Student: The binder covers a mostly helical surface of its target, an OsmC family peroxiredoxin from Bacteroidota.

The target sequence is: MTKVTANNGKENYLVEIHSPSGNRIIADEPEEKGGQDKGFSPKELLASALAACTSATVRIFCNRKEWDAKNVHVEIELVEEEGKTIFNRKLQLEGNLDETQRHTLLNVANACPIHKILTHAITVETTLV

The starting design, a 63-residue minibinder, is: MDEELEEIFEFYGDMAKSMAKDVRQEIEKGNMTPEEGIKMFMEMADNFMDSFIDDLAEALENQ

A model of the two together, with the target as the first chain:
């Protein structure tokens, strides 16, 4: 089970988020949206989850295969259009990798757990406590 | 089913589906012939299968 807690004081958009083990992040919005740009926006956090999962999944596979991936670079862009969200993911692999290895790693990226979550039906259940 | 085993099957199942789509798209774009696509798929499957077996063996040993 994955859990986080988020707390807001009185400032719009400014949110402090904690993991159960004590990791901490700040969420906010840029000034043009009324925030103070003190942290990642909620949509940036969503993109960050995919970027982190992609990078880690590809790196773990490379390490296990002993493939020489010197750098795993991931860019995520969220584009919203007509009632849907598109995650444009660019995977750039630096290292001594042939074409088949590069395509294998592309498909490894497509199998990462966050990719699976984002491409399946999602239910949000809300309870007032 | 053991949650670890289920996650392993889901990961490699998703990868296999993605590999088939990847090859089909490369053929449709004209970047490879059907024969070249089948060869690449077989090579990627070789990369995938030994990793899948290694993950299964490790999970069963941790039972």
């Amino acid at each position: 089970m994955t859990k986080v807690t988020a707390n807001n004081g009185k400032e719009n958009y400014l949110v402090e988020i904690h993991s159960p083990s004590g990791n901490r992040i700040i969420a906010d919005e840029p000034e043009e949206k009324g925030g103070q740009d003190k942290g990642f926006s909620p949509k940036e956090l969503l993109a960050s989850a995919l970027a982190a999962c992609t990078s880690a999944t590809v790196r773990i596979f490379c390490n296990r295969k002993e493939w020489d991936a010197k750098n795993v670079h991931v860019e995520i862009e969220l584009v919203e259009e007509e009632g849907k969200t598109i995650f444009n993911r660019k995977l750039q692999l630096e290292g001594n990798l042939d074409e088949t290895q590069r395509h294998t790693l592309l498909n490894v990226a497509n199998a990462c757990p966050i990719h699976k979550i984002l491409t399946h039906a999602i239910t949000v259940e809300t309870t007032l406590v | 089913m053991d949650e670890e085993l289920e996650e392993i099957f889901e990961f490699y199942g998703d990868m296999a589906k993605s590999m088939a789509k990847d090859v089909r798209q490369e053929i449709e774009k004209g970047n490879m012939t059907p024969e070249e696509g089948i060869k690449m798929f077989m090579e990627m499957a070789d990369n995938f299968m030994d990793s899948f077996i290694d993950d299964l063996a490790e999970a069963l040993e941790n039972q």

What is that surface like?

Tutor: One target stretch runs from Glu99 to Lys116, mixing polar residues such as His103, Thr104 and Asn107 with nonpolar Val108 and Ala111. Another offers Thr57, Phe61, positively charged Arg64 and Lys65, and the loop residue Trp67. The binder lays two helices across them. All structures and binding effects here are computed predictions, not measurements.

Student: What do the binder mutations Met15Leu and Asn47His do together?

Tutor: They are predicted to strengthen binding, and both are kept. In the binder's first helix, Leu15 rests against target Asn107 and Val108, as methionine does. In the second, His47 preserves asparagine's contact with target Trp67, its hydrogen bond to Thr104 and its backbone hydrogen bond with Lys65, while adding packing against target Thr100, Gln101 and Thr104. A polar ring plausibly fills this spot better, though neither mutation is tested alone.

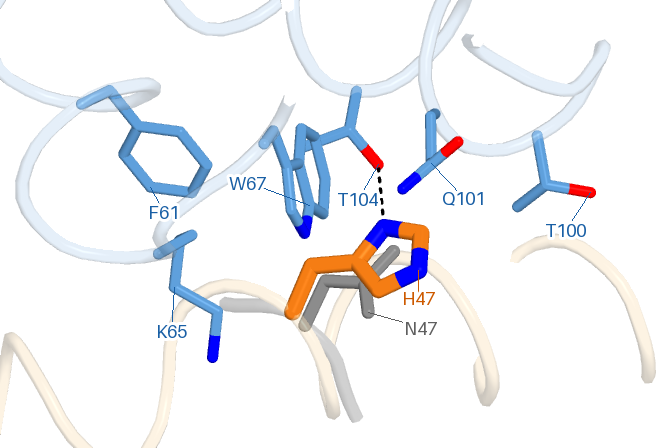
Asn47His, with the old side chain in gray, the new one in orange, and target residues including Trp67, Thr100, Gln101 and Thr104 in blue. In every panel, a dashed line is a polar contact in that particular model; some don't hold up in repeat predictions, and the text doesn't count them.

Student: What about Glu6Arg with His47Asn?

Tutor: That variant is predicted to bind far more weakly than the best design so far. Back as asparagine, binder position 47 loses its contacts with target Thr100, Gln101 and Thr104, and a salt bridge gained between binder Glu58 and target Arg64 does not compensate. This fits a useful role for histidine, but the charge reversal at position 6 could also matter, despite making no lasting target contact.

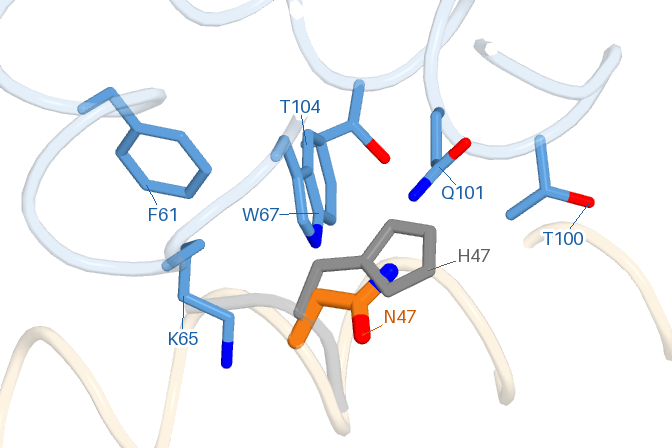
His47Asn beside target Trp67, Thr100, Gln101 and Thr104.

Student: How does Phe11Ile fare?

Tutor: It underperforms in silico. The binder's Phe11, in the first helix, lies against target Thr57 and Ala111. The shorter, branched isoleucine holds neither, apparently lacking the reach, and binder Asp14 also slips off Ala111.

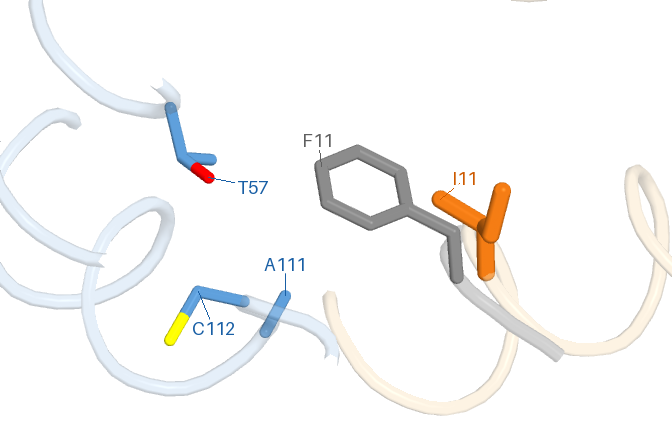
Phe11Ile with target Thr57, Ala111 and Cys112.

Student: And Met32Lys with Ser51Leu?

Tutor: The pair is expected to enhance affinity and joins the best design so far. Binder Ser51, in the second helix, meets only target Arg64, whereas leucine also reaches Phe61 and Lys65. An aromatic ring and the carbon stems of two basic residues make reasonable neighbors for a hydrophobic side chain. Loop position 32 has no stable target contact in this variant, before or after, but its share cannot be separated.

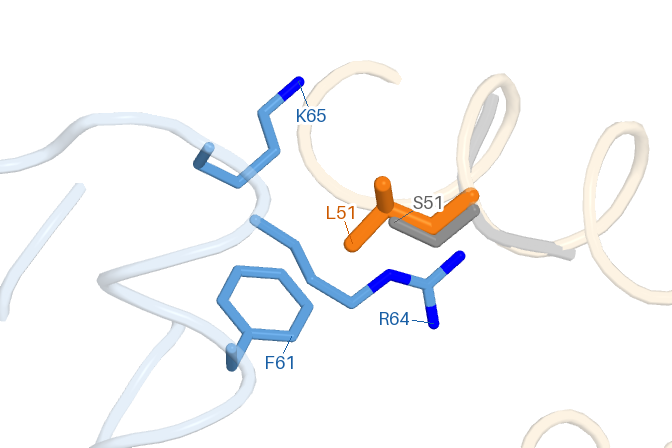
Ser51Leu with target Phe61, Arg64 and Lys65.

Student: What happens with Met19Glu and Phe48Met?

Tutor: They are predicted to weaken binding greatly. Binder Met19 packs against target Thr104 and Asn107, with a backbone hydrogen bond to the latter; glutamate retains only the Asn107 packing. Binder Phe48 leans on target Phe61, which methionine merely grazes, and binder His47 loses several contacts too. Placing a charge in a packed region and removing a ring could both be costly.

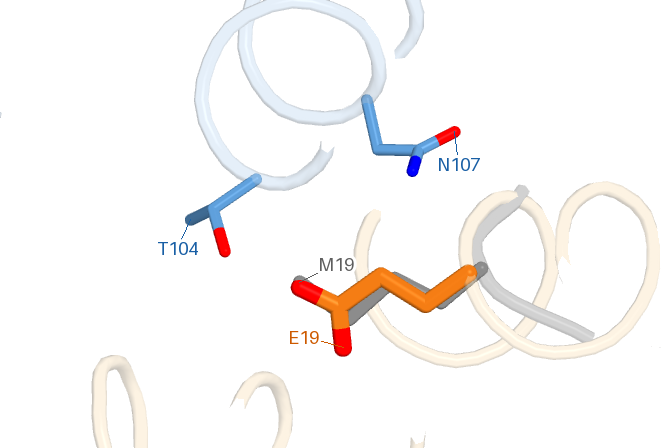
Met19Glu near target Thr104 and Asn107.

Student: What about Phe11Ala with Glu26Gln?

Tutor: Predicted binding is about unchanged, and neither is adopted. Binder position 26 touches target His103 either way. Alanine gives up the ring's contacts with target Thr57 and Ala111, and binder Asp14 leaves Ala111, but binder Leu15 now reaches it, which may offset some of the loss.

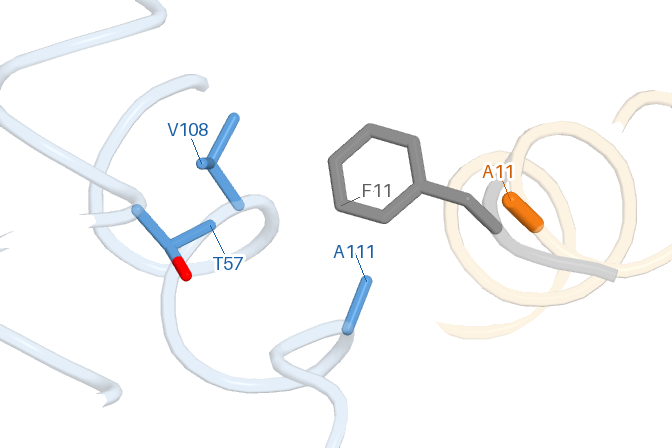
Phe11Ala with target Thr57, Val108 and Ala111.

Student: What does Asp46Gln do?

Tutor: It is expected to reduce affinity. Binder Asp46 only brushes target Lys65, and glutamine makes no persistent contact. Neighboring His47, however, loses its packing against target Thr100 and Gln101 and its hydrogen bond to Thr104, so the effect may be indirect.

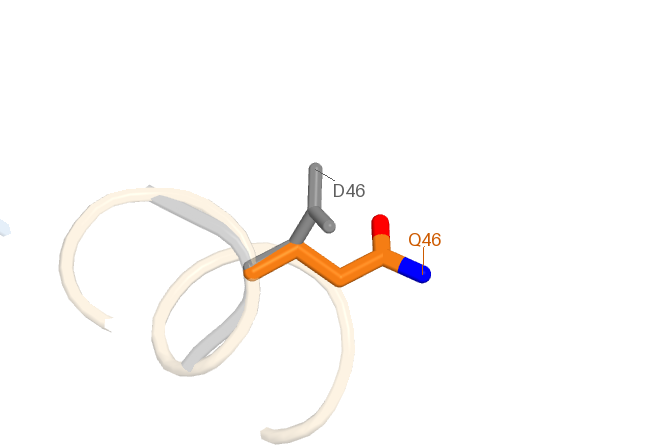
Asp46Gln, with no target residue close enough to be drawn.

Student: And Leu15Pro with Phe48Arg?

Tutor: This variant underperforms severely in silico. Binder Leu15 ordinarily meets target Asn107 and Val108, and Phe48 meets target Phe61, but the mutant cannot be placed reliably, so its contacts are unknown. Proline may disrupt the first helix, while arginine puts a charge at a nonpolar contact.

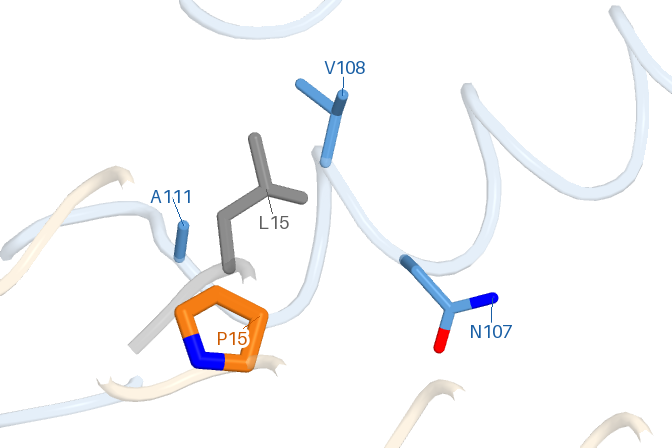
Leu15Pro with target Asn107, Val108 and Ala111.

Student: How does Glu10Asp fare?

Tutor: It is predicted to bind more tightly, giving a new best design so far. Binder Glu10, in the first helix, forms a salt bridge with target Lys116, which the shorter aspartate hardly reaches. The contacts do not explain the gain.

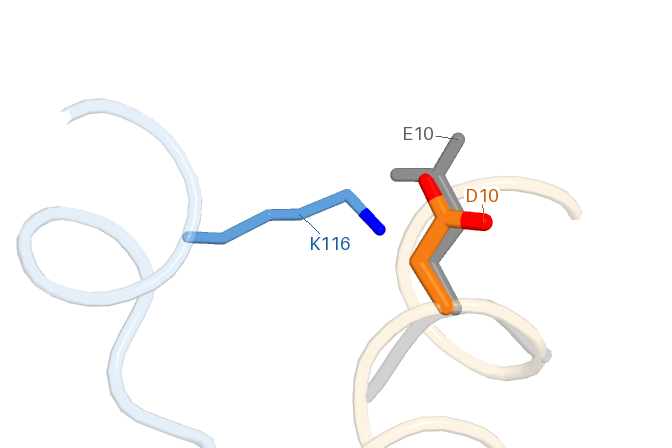
Glu10Asp near target Lys116.

Student: What about Lys17Glu?

Tutor: Affinity is expected to fall sharply. Neither side chain at this first-helix position holds on to the target, yet binder His47 loses its packing with target Thr100 and Gln101 and its hydrogen bond to Thor104. Reversing a charge in an already acidic binder might shift its helices, but that is conjecture.

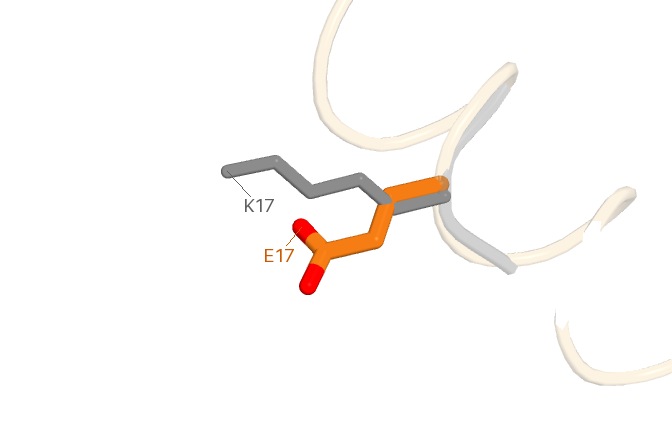
Lys17Glu, with no target residue near enough to be shown.

Student: What happens with Phe11Met?

Tutor: The variant is predicted to bind much more weakly. Methionine loses target Thr57 and only skims Ala111, while binder Asp14 loses its Ala111 contact. Hydrophobic character alone seems insufficient to replace the ring.

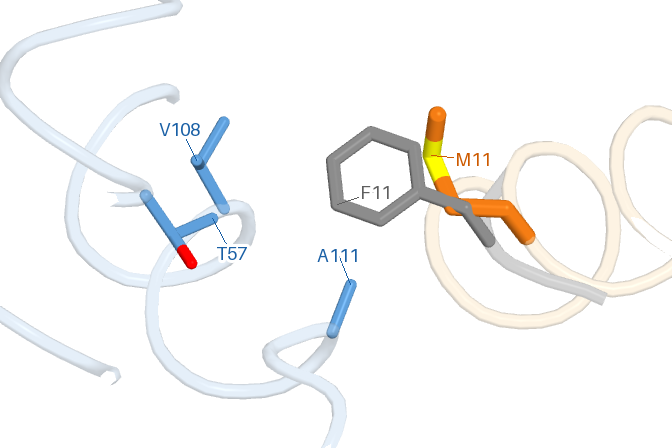
Phe11Met with target Thr57, Val108 and Ala111.

Student: And Phe11Ser?

Tutor: That mutation is predicted to weaken binding. Serine loses the ring's contacts, and binder Leu15 replaces Asp14 against target Ala111, just as with alanine. That rearrangement therefore does not guarantee compensation. The alanine variant also differs at binder positions 10 and 26, and contacts alone do not explain the order among these replacements.

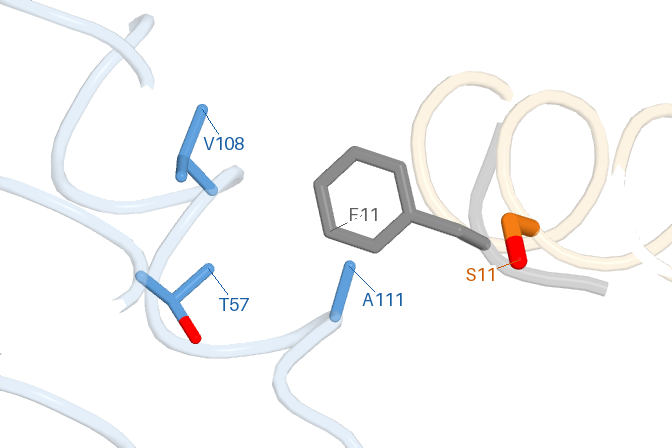
Phe11Ser with target Thr57, Val108 and Ala111.

Student: What does Met44Leu do?

Tutor: It underperforms the best design so far in silico. In the second helix, leucine keeps methionine's contacts with target His103 and Thr104 and adds Thr100, against which binder Glu43 now packs too. However, a salt bridge that binder Lys32 by now makes with target Glu99 disappears. The branched side chain may alter how the binder sits, so extra contacts need not help.

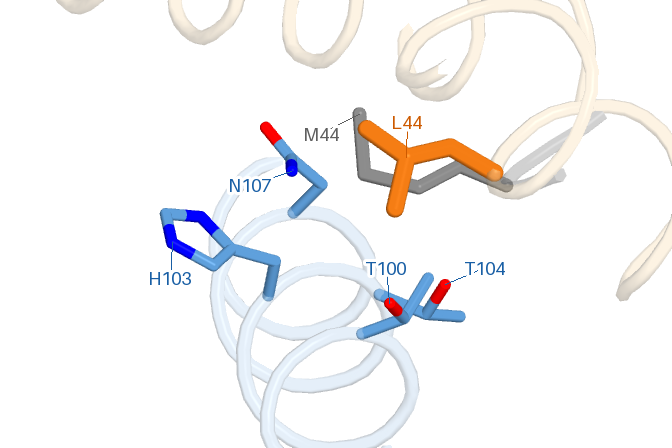
Met44Leu among target Thr100, His103, Thr104 and Asn107.

Student: How about Asp14Glu with Asp22Phe?

Tutor: Together they are expected to reduce affinity. Binder Glu14 touches target Ala111 and Lys116 but lacks aspartate's salt bridge to the lysine. Binder Phe22 trades hydrogen bonds with target His103 and Asn107 for packing against His103 and Leu106. Binder Glu26 and Met40 also leave His103, and the binder's Lys32 loses its salt bridge. The new packing seems a poor exchange for those polar interactions.

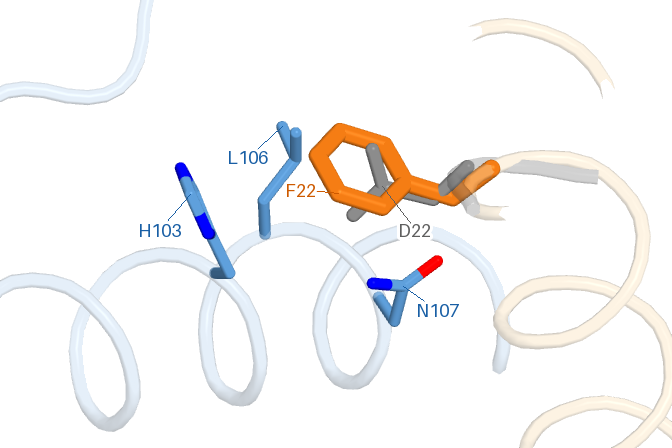
Asp22Phe with target His103, Leu106 and Asn107.

Student: What about Phe48Ile with Leu51Tyr?

Tutor: Much weaker binding is predicted. Binder position 48 still meets target Phe61, and position 51 still meets target Phe61, Arg64 and Lys65, although binder Met19 loses target Thr104. Side-chain shape may matter, but these contacts hardly account for so large a drop.

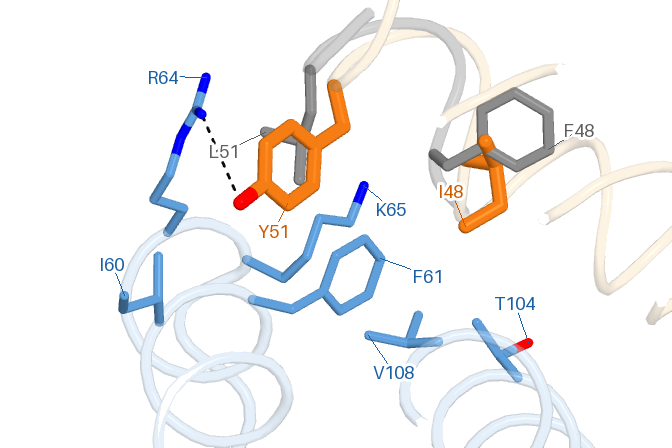
Leu51Tyr and Phe48Ile with target residues including Phe61, Arg64, Lys65 and Thr104.

Student: And Asp22Asn with Asp50His?

Tutor: This pair underperforms by a wide margin in silico. No dependable bound arrangement emerges, so the new contacts are unknown. Binder Asp22 normally hydrogen-bonds to target His103 and Asn107, and binder Asp50 pairs with target Lys65. Losing either negative charge could be responsible.

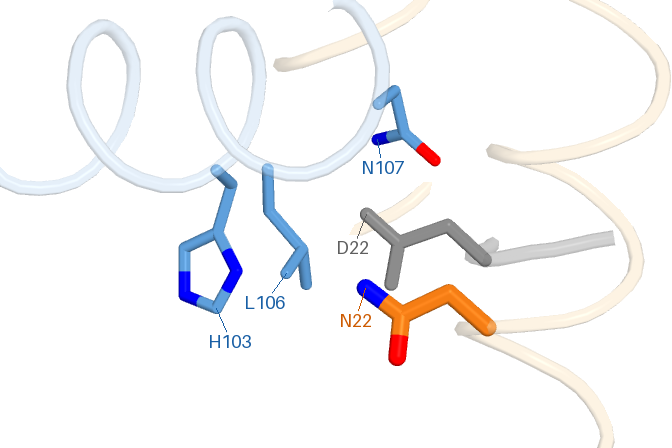
Asp22Asn with target His103, Leu106 and Asn107.

Student: What do Tyr12Arg and Leu51Asp do?

Tutor: They are expected to reduce affinity greatly. Binder Asp51 forms salt bridges with target Arg64 and Lys65 but surrenders leucine's packing, including against Phe61. Binder position 12 loses its faint touch on Arg64. Elsewhere, binder Phe48 gains target Thr104 and Val108, but Phe11 leaves target Thr57, Asp14 leaves target Ala111 and Lys116, and Glu26 approaches the target's like-charged Glu99. This suggests a shifted binder, which either mutation could cause.

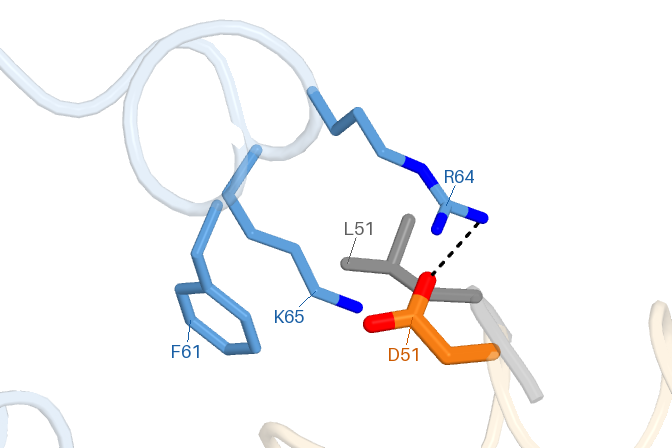
Leu51Asp with target Phe61, Arg64 and Lys65.

Student: Which design comes out best overall?

Tutor: The one carrying Glu10Asp, Met15Leu, Met32Lys, Asn47His and Ser51Leu, which is predicted to bind far more tightly than the start.

Its sequence is: MDEELEEIFDFYGDLAKSMAKDVRQEIEKGNKTPEEGIKMFMEMADHFMDLFIDDLAEALENQ

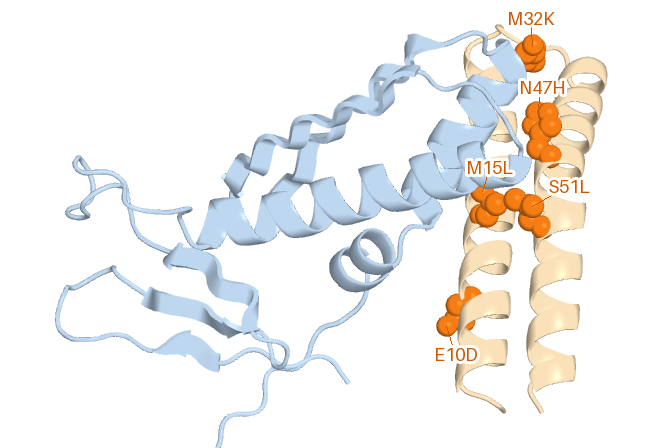
The whole final complex, with the target in pale blue, the binder in pale orange and side chains that differ from the start as orange spheres.

Student: So what does this target want from a binder?

Tutor: The predictions favor a hydrophobic middle: binder Leu15, Met19 and Met44 along the target's His103 to Val108 stretch, Phe48 and Leu51 against target Phe61, and Phe11 over target Thr57 and Ala111. A polar ring at binder position 47 appears to suit the site between target Trp67 and Thr104. Around these, the favored design places short acidic side chains, with Asp22 at target His103 and Asn107, Asp14 at target Lys116, and Asp50 and Asp55 at target Lys65 and Arg64. Aspartate is also preferred to glutamate at position 10.

The predictions argue against charges at binder positions 19, 48 and 51, proline in the first helix and replacing Asp22, although that evidence comes from paired mutations. Single mutations favor keeping Phe11 and Met44, and also Lys17 and Asp46, even though those two have little or no contact with the target.